# Tuning an antibody Fv against a BetR domain protein

The starting design was an antibody Fv that sat against a BetR domain protein from Negativicutes, mainly through CDR-H2 and the VL loops.

Target sequence: MFNKHKFKASIIAAGMNMEDVANFLGLNTSTLYRKINGSSDFTRIEIKKIQDLLNLDMCKIGEIFFT

Starting design: VH: QVQLQQSGPRLVRPSQTLSLTCAISGDSVSNRRASSSWIRQSPSRGLEWLGRTYYSFKWLNDYAVSVKSRITVNPDTSRNQFTLQLNSVTPEDTALYYCARVVYISSDREEHYWGQGTLVTVSS VL: QSALTQPASVSGSPGQSITISCTGTSSDIGRYDEVSWYQQHPDKAPKVLLYDVSKRASGVSSRFSGSKSGNTASLTISGLQAEDQADYHCSSLNDDHEWVFGGGTKLTVL

A model of the two together, with the target as the first chain:
Amino acid sequence: MFNKHKFKASIIAAGMNMEDVANFLGLNTSTLYRKINGSSDFTRIEIKKIQDLLNLDMCKIGEIFFT
Amino acid sequence: QVQLQQSGPRLVRPSQTLSLTCAISGDSVSNRRASSSWIRQSPSRGLEWLGRTYYSFKWLNDYAVSVKSRITVNPDTSRNQFTLQLNSVTPEDTALYYCARVVYISSDREEHYWGQGTLVTVSS
Amino acid sequence: QSALTQPASVSGSPGQSITISCTGTSSDIGRYDEVSWYQQHPDKAPKVLLYDVSKRASGVSSRFSGSKSGNTASLTISGLQAEDQADYHCSSLNDDHEWVFGGGTKLTVL
């Protein structure tokens, strides 16, 4: 289960915005917003890229993507 | 205005490395709102996306699974170009190779550019 | 075998409208709205017509429109003209972050 509030908080804490995250994932911004709003799931490739970009440990990954 | 100019050999022997270059004018290869790709076309397989390189906090790559073990796409910021290296080629790699670039102008608008194409034959 | 399925050929008369379909699995086309359409005349590079399902590339006539429902994207060409005779290709970003293509559609204007 995706926790969008914790996801957004991690982006802000890293000093980034949604465009930065979409660019790193290799996606356009509208696609990222649809995933955040639950229209489609994040893939394993995307979660790995987000983990690398935001330097998240496994606890935080669990809290954001796997509650 | 952005233009892409391809260069590289047209004949490569089996087991060698295919190397192609795409020179960019009118934009920087390191433009953070751009993505640079290689695509090939053959009669038997049609259009195939091979891979891309892009810059977002660091240089990143995505490669097609079919070639992932043999491909490298590299930027060259000093010459403002990007390259394709495809290792261990076989005659099945014979194709018309294109470089292509997407520049994201805004969240709702992008511009697309293609090189002129380079026919590469892999044969002894 | 192409990841995206297009009809091999389509024909129409000048002034008519035609639609070309592009269908794949949810993993190949269904999850993203990063679908592009290309026009390719003989011995020419592909030219982008549409991107992001329905957005027209710069300089492309409003006669070209696109849509997507579920796992099927569609290109519609209204007011067919002789110069529209070409091959048409679709592509989509898939779950593995690869761009996958359809097999292409030959449009004949009769």

Every structure and binding change here was computed, not measured. Numbering runs sequentially along each chain, and binder residues are marked VH or VL.

In CDR-H2, VH Tyr54, Ser56, Lys58 and Leu60 gathered around the target's Phe24, while VH Phe57 lay against target Met16, Asp20 and Leu53. VL Glu34 and Asp52 hydrogen-bonded to the target's Asn28, and VL Tyr32 and His97 to its Glu46. Salt bridges joined VH Asp62 to target Lys49 and VL Asp33 to target Arg34.

## 1. VH Y54N and VL D96Y

The candidate with VH Y54N and VL D96Y was predicted to bind about as strongly as the start, which remained the current lead. VH Asn54 gave up the tyrosine's contacts with target Phe24, Gly26 and Lys49 for a hydrogen bond to the Asn23 backbone. VL Tyr96 found no lasting partner. A new salt bridge from VH Arg33 to target Asp20 may have helped offset the losses.

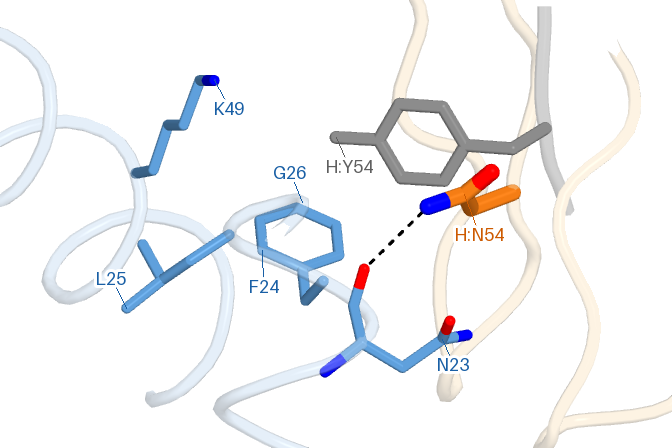
VH Y54N, with the old side chain gray, the new one orange, and target residues including Asn23, Phe24 and Lys49 blue. Throughout, dashed lines are the polar contacts of just the one model drawn; the text follows the consensus of the predictions, so the two can differ.

## 2. VH R33S

VH R33S, scored against the target, showed a loss in predicted affinity. The CDR-H1 arginine had only grazed target Glu19, and the variant could not be placed reliably. Losing a weak charge attraction is one possible cause.

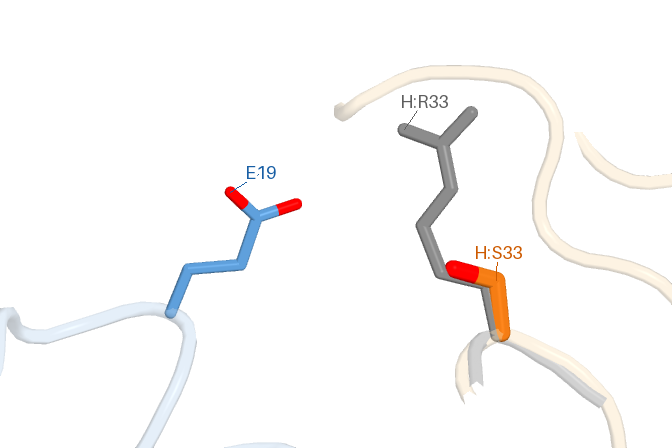
VH R33S beside target Glu19.

## 3. VH R33N and VL L93S

With VH R33N and VL L93S, the Fv ended up binding far worse in the model. VH Arg33 had brushed target Glu19, and VL Leu93 target Leu27. Such light contacts hardly explain the drop, and the new binding arrangement was uncertain.

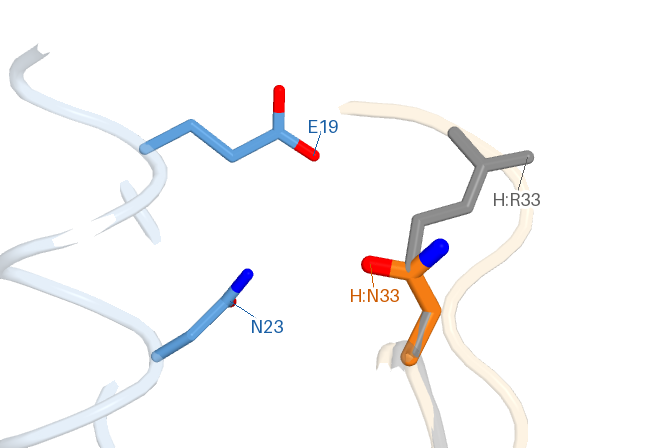
VH R33N, overlaid on the earlier design's pose, near target Glu19 and Asn23.

## 4. VH R32S and VL R31D

The VH R32S and VL R31D candidate was predicted to bind more strongly and became the current lead. VH Ser32 lost the arginine's faint contact with target Asn23. In CDR-L1, VL Asp31 settled against target Ser40 and made a backbone hydrogen bond to target Arg34. An acid plausibly suited that basic neighborhood better than arginine, though neither change was tested alone.

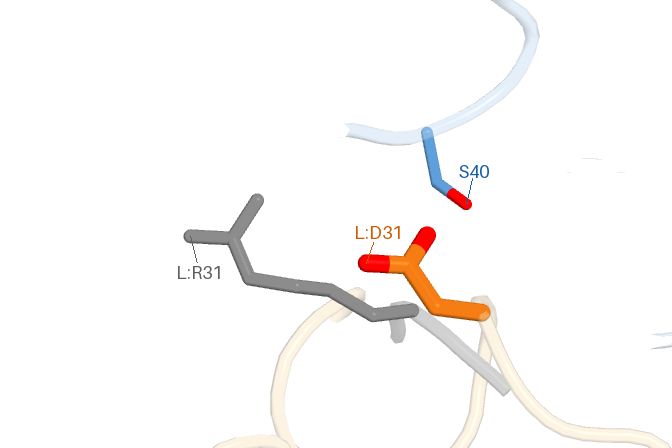
VL R31D beside target Ser40.

## 5. VH L60Y and VL E34N

Pairing VH L60Y with VL E34N brought a large loss in computed affinity. VH Leu60 had rested on target Phe24, and VL Glu34 had bonded to the target's Asn28 backbone. Both patches were altered at once, and no dependable structure emerged to apportion the damage.

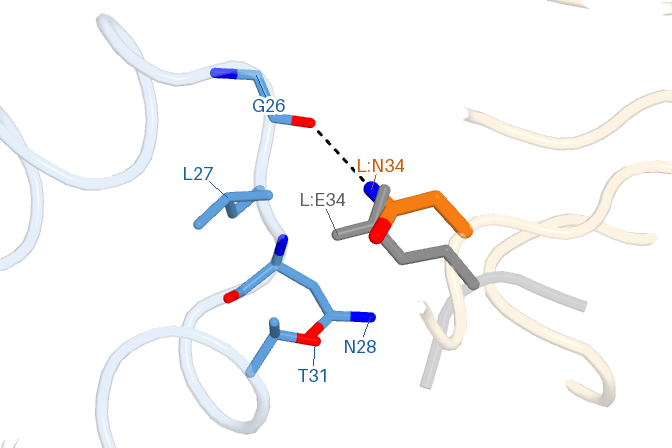
VL E34N near target Leu27, Asn28 and Thr31.

## 6. VL D96K

As for VL D96K, predicted binding ended up worse. Aspartate and lysine alike only skimmed target Ile45 from CDR-L3, so the contacts do not explain the cost of reversing this charge.

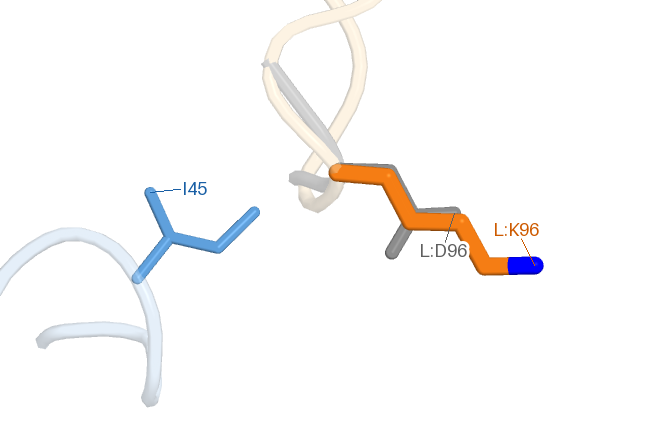
VL D96K beside target Ile45.

## 7. VH R52S and VH L60E

The candidate carrying VH R52S and L60E was predicted to bind far less strongly than the current lead. Its placement was unclear, but serine was probably too short to keep the arginine's hydrogen bond to the target's Gly26 backbone. Glutamate would also put a charge where leucine had covered the nonpolar ring of target Phe24.

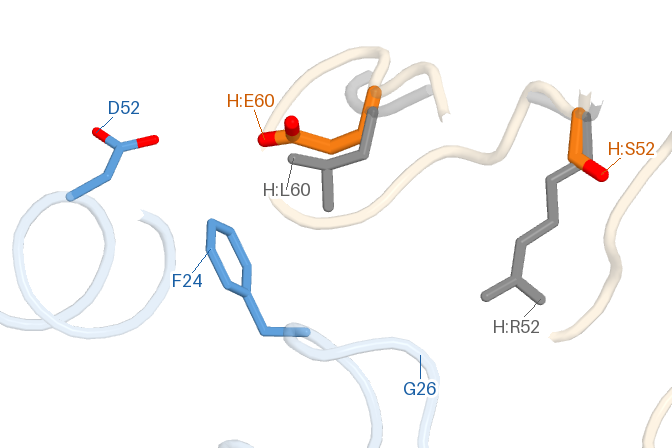
VH R52S and L60E, overlaid on the earlier design's pose, with target Phe24, Gly26 and Asp52.

## 8. VL Y32E and VL D95E

VL Y32E with D95E registered a loss in modelled affinity. VL Tyr32 had lain against target Thr31 and Lys35 and hydrogen-bonded to Glu46. Its replacement formed a salt bridge with target Lys35 but sat close to the like-charged Glu46, which may have outweighed the gain. VL Glu95 kept the aspartate's contact with target Thr43.

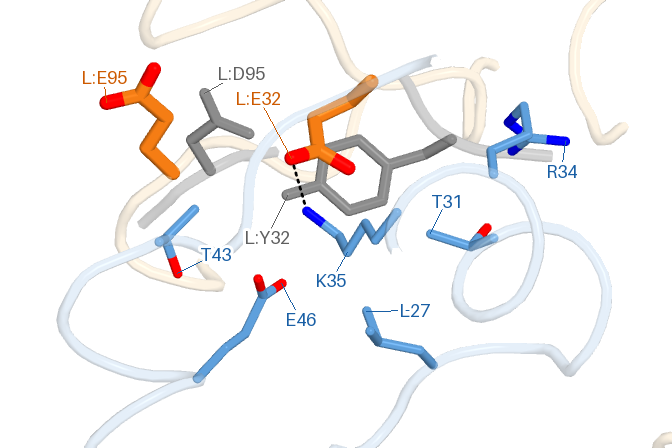
VL Y32E and D95E with target Thr31, Lys35, Thr43 and Glu46.

## 9. VH S56D and VL D31E

With VH S56D and VL D31E, the Fv came out far worse in predicted binding, and its position was unresolved. VH Ser56 had nestled against target Phe24, where a charge could be costly to bury. The longer acid at VL 31 may also have upset the fit with target Arg34 and Ser40.

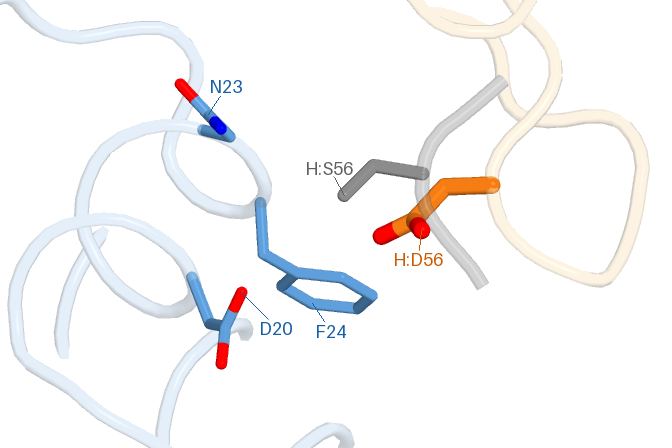
VH S56D, overlaid on the earlier design's pose, near target Asp20, Asn23 and Phe24.

## 10. VH Y104K

The VH Y104K candidate was predicted to bind far more strongly and took over as the current lead. The CDR-H3 tyrosine had made no consistent contact, and lysine only brushed target Asn23, Leu27 and Asn28. Elsewhere, VL Tyr32 switched its hydrogen bond from target Glu46 to Lys35. These small shifts leave the size of the gain unexplained.

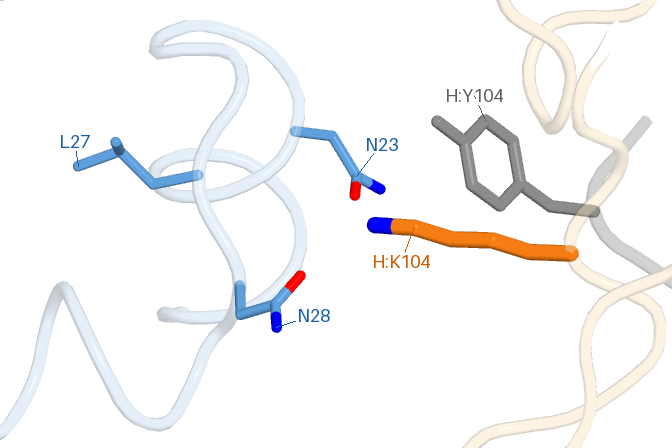
VH Y104K near target Asn23, Leu27 and Asn28.

## 11. VH Y54T and VH L60Y

VH Y54T with L60Y produced a large loss in predicted affinity. VH Thr54 kept none of the tyrosine's contacts with target Phe24, Gly26 and Lys49, and VH Arg52 and Ser56 lost their bonds to the target backbone. VH Tyr60 still met target Phe24 and reached Asp52, but its bulk may have displaced the loop.

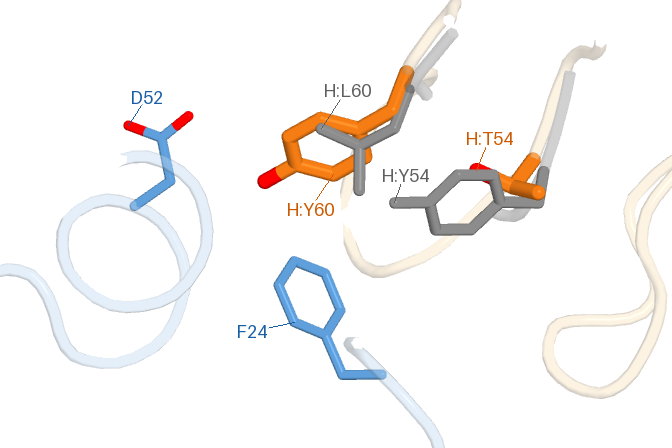
VH Y54T and L60Y with target Phe24 and Asp52, the old binder overlaid on the new pose.

## 12. VL E34N

As for VL E34N alone, modelled binding ended up far worse. Glutamate had hydrogen-bonded to the target's Asn28 backbone and Thr31, whereas the shorter, neutral asparagine scarcely reached either. This site appeared to need glutamate's length, its charge, or both.

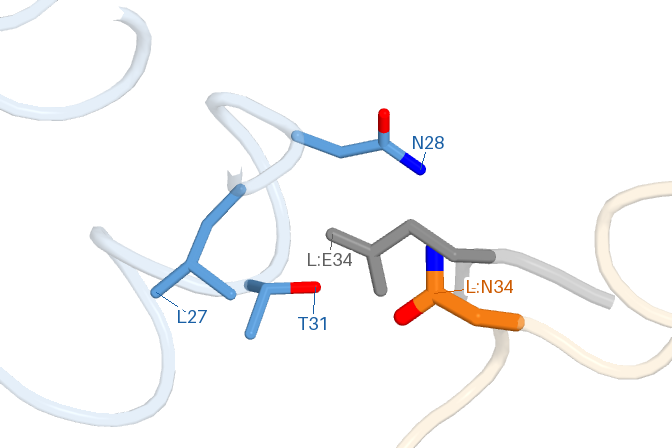
VL E34N with target Leu27, Asn28 and Thr31.

## 13. VH R33H and VH Y54I

The candidate combining VH R33H and Y54I was predicted to bind more strongly and became the current lead. VH His33 gave up a salt bridge that arginine had by then formed with target Glu19, and VH Ile54 dropped the hydrogen bonds to target Phe24 and Lys49. In exchange, VH Ser32 gained a backbone hydrogen bond to target Asn23, while VH Ser56 moved its bond from the target's Phe24 backbone to that of Asp20. The benefit may have come from these neighbors resettling.

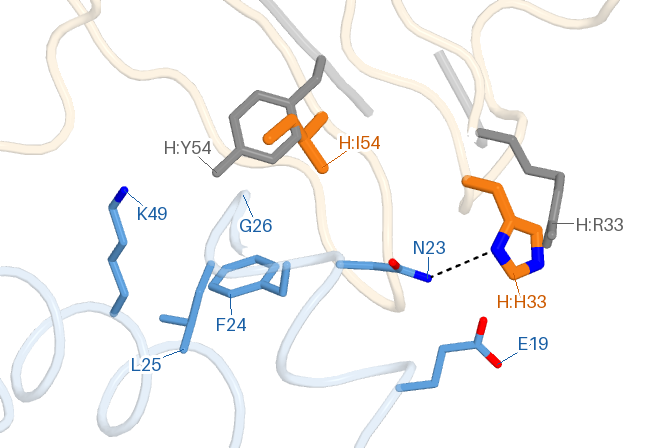
VH Y54I and R33H with target Glu19, Asn23, Phe24 and Lys49.

## 14. VH S32V and VH F57E

VH S32V with F57E scored as a large loss in computed affinity. VH Val32 lost the backbone bond to target Asn23. VH Glu57 still touched target Met16 but left Asp20, plausibly repelled by its charge. Next door, VH Lys58 let go of target Leu53 and Asn55.

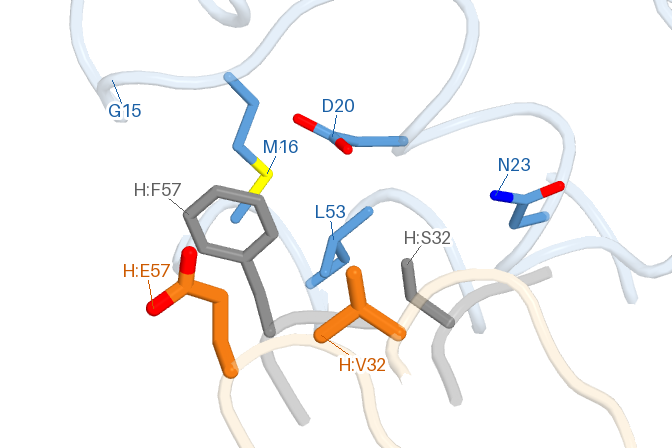
VH F57E and S32V with target Met16, Asp20, Asn23 and Leu53.

## 15. VH I54Y and VH K58R

With VH I54Y and K58R, the Fv ended up binding worse in the model. Tyrosine regained its old hydrogen bonds, but those from VH Ser32 to target Asn23 and VH Ser56 to target Asp20 disappeared. VH Arg58 lay on target Phe24, abandoning lysine's contacts with Asp52, Leu53 and Asn55. The restored bonds apparently did not cover these losses.

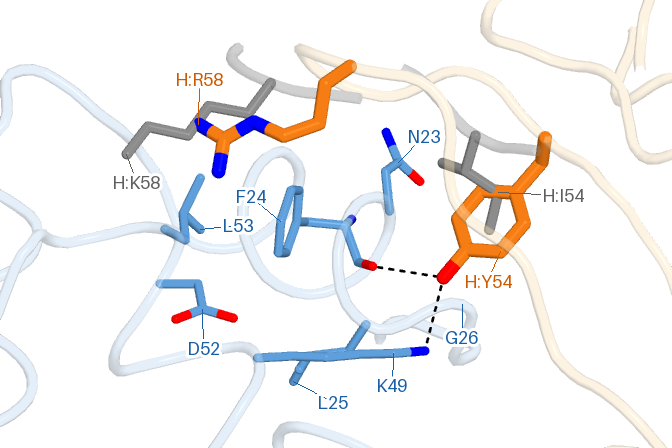
VH K58R and I54Y with target Phe24, Lys49, Asp52 and Leu53.

## 16. VH L60W and VL E34A

The VH L60W and VL E34A candidate was predicted to bind far less strongly than the current lead and yielded no trustworthy pose. Alanine could not supply glutamate's hydrogen bonds to target Asn28 and Thr31, and tryptophan may have overfilled leucine's space beside target Phe24 and Lys49.

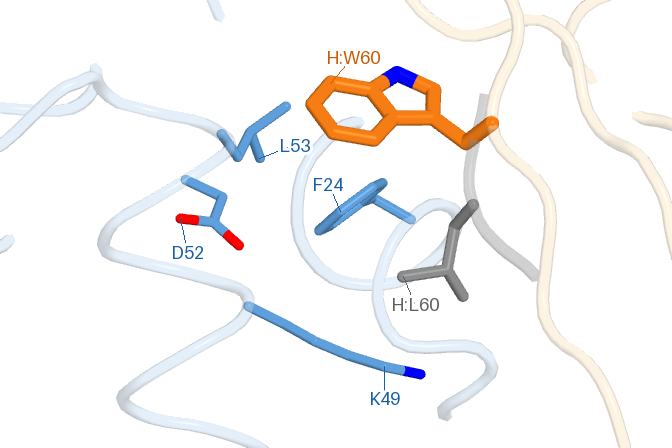
VH L60W near target Phe24, Lys49, Asp52 and Leu53.

## 17. VH I54L

VH I54L gave essentially no change in predicted affinity, so isoleucine stayed. Leucine rested more firmly on target Phe24, where isoleucine had only skimmed Asn23, Phe24 and Gly26. The position seemed to accept either aliphatic shape.

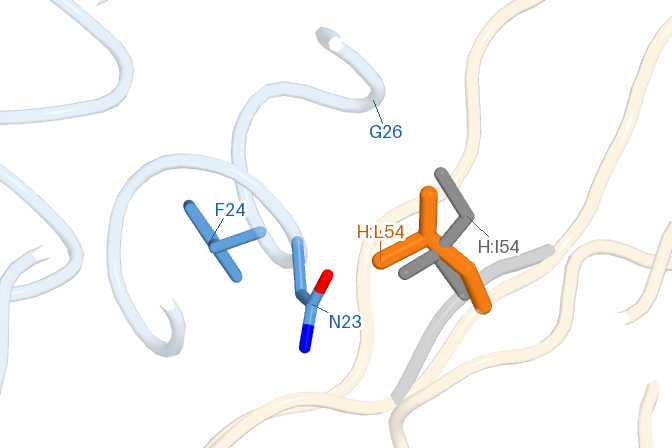
VH I54L near target Asn23, Phe24 and Gly26.

## 18. VH S32A and VL D33F

As for VH S32A with VL D33F, predicted binding came out worse. VH Ala32 preserved the backbone bond to target Asn23. VL Phe33, however, forfeited the salt bridge to target Arg34, and VL Tyr32 lost contacts with target Thr31, Lys35 and Glu46. That makes the VL change the likelier cause, though it was not isolated.

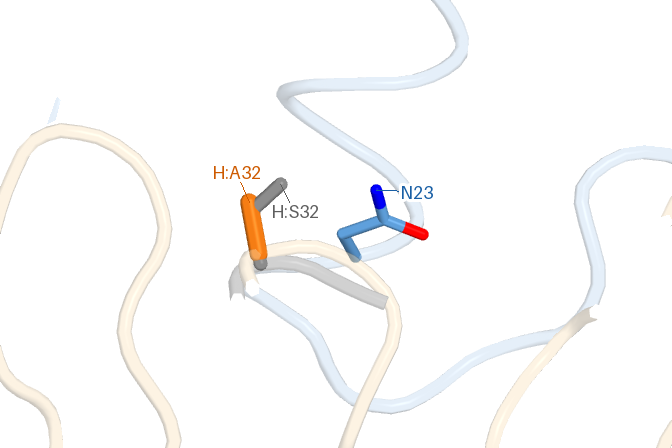
VH S32A beside target Asn23.

## The final design and what the target wants

The best design was candidate 13, which carried VH R32S, R33H, Y54I and Y104K with VL R31D. It had a confidently modelled interface and was predicted to bind far better than the start.

Final design: VH: QVQLQQSGPRLVRPSQTLSLTCAISGDSVSNSHASSSWIRQSPSRGLEWLGRTIYSFKWLNDYAVSVKSRITVNPDTSRNQFTLQLNSVTPEDTALYYCARVVKISSDREEHYWGQGTLVTVSS VL: QSALTQPASVSGSPGQSITISCTGTSSDIGDYDEVSWYQQHPDKAPKVLLYDVSKRASGVSSRFSGSKSGNTASLTISGLQAEDQADYHCSSLNDDHEWVFGGGTKLTVL

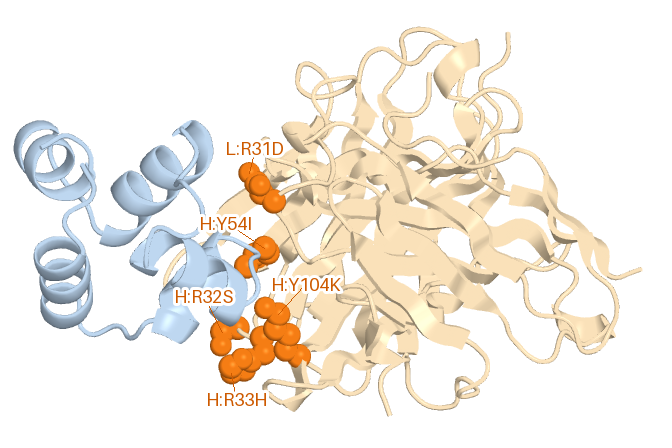
The final complex, with the target pale blue, the binder pale orange, and side chains that differ from the start as orange spheres.

In CDR-H2, the predictions favor nonpolar cover for the target's Phe24 and Met16, supplied by VH Leu60 and Phe57. Around these sit a small VH Ser56, VH Lys58 reaching target Asp52 and Asn55, and framework VH Asp62 paired with target Lys49. Isoleucine or leucine serves at VH 54 alongside VH His33, and lysine is strongly preferred to tyrosine at VH 104 despite little direct contact.

On VL, they favor well-matched polar groups. Glu34 facing target Asn28 and Thr31 has the clearest support. VL Asp31 and Asp33 suit the region around target Arg34, while VL Tyr32 and His97 offer both rings and hydrogen bonds near target Glu46.

The predictions argue against shortening VL Glu34, or placing lysine at VL 96 or serine at VH 33. With less certainty, because these changes came in pairs, they also disfavor acids at VH 56, 57 and 60 or VL 32, large aromatics at VH 60, and removing the acid at VL 33.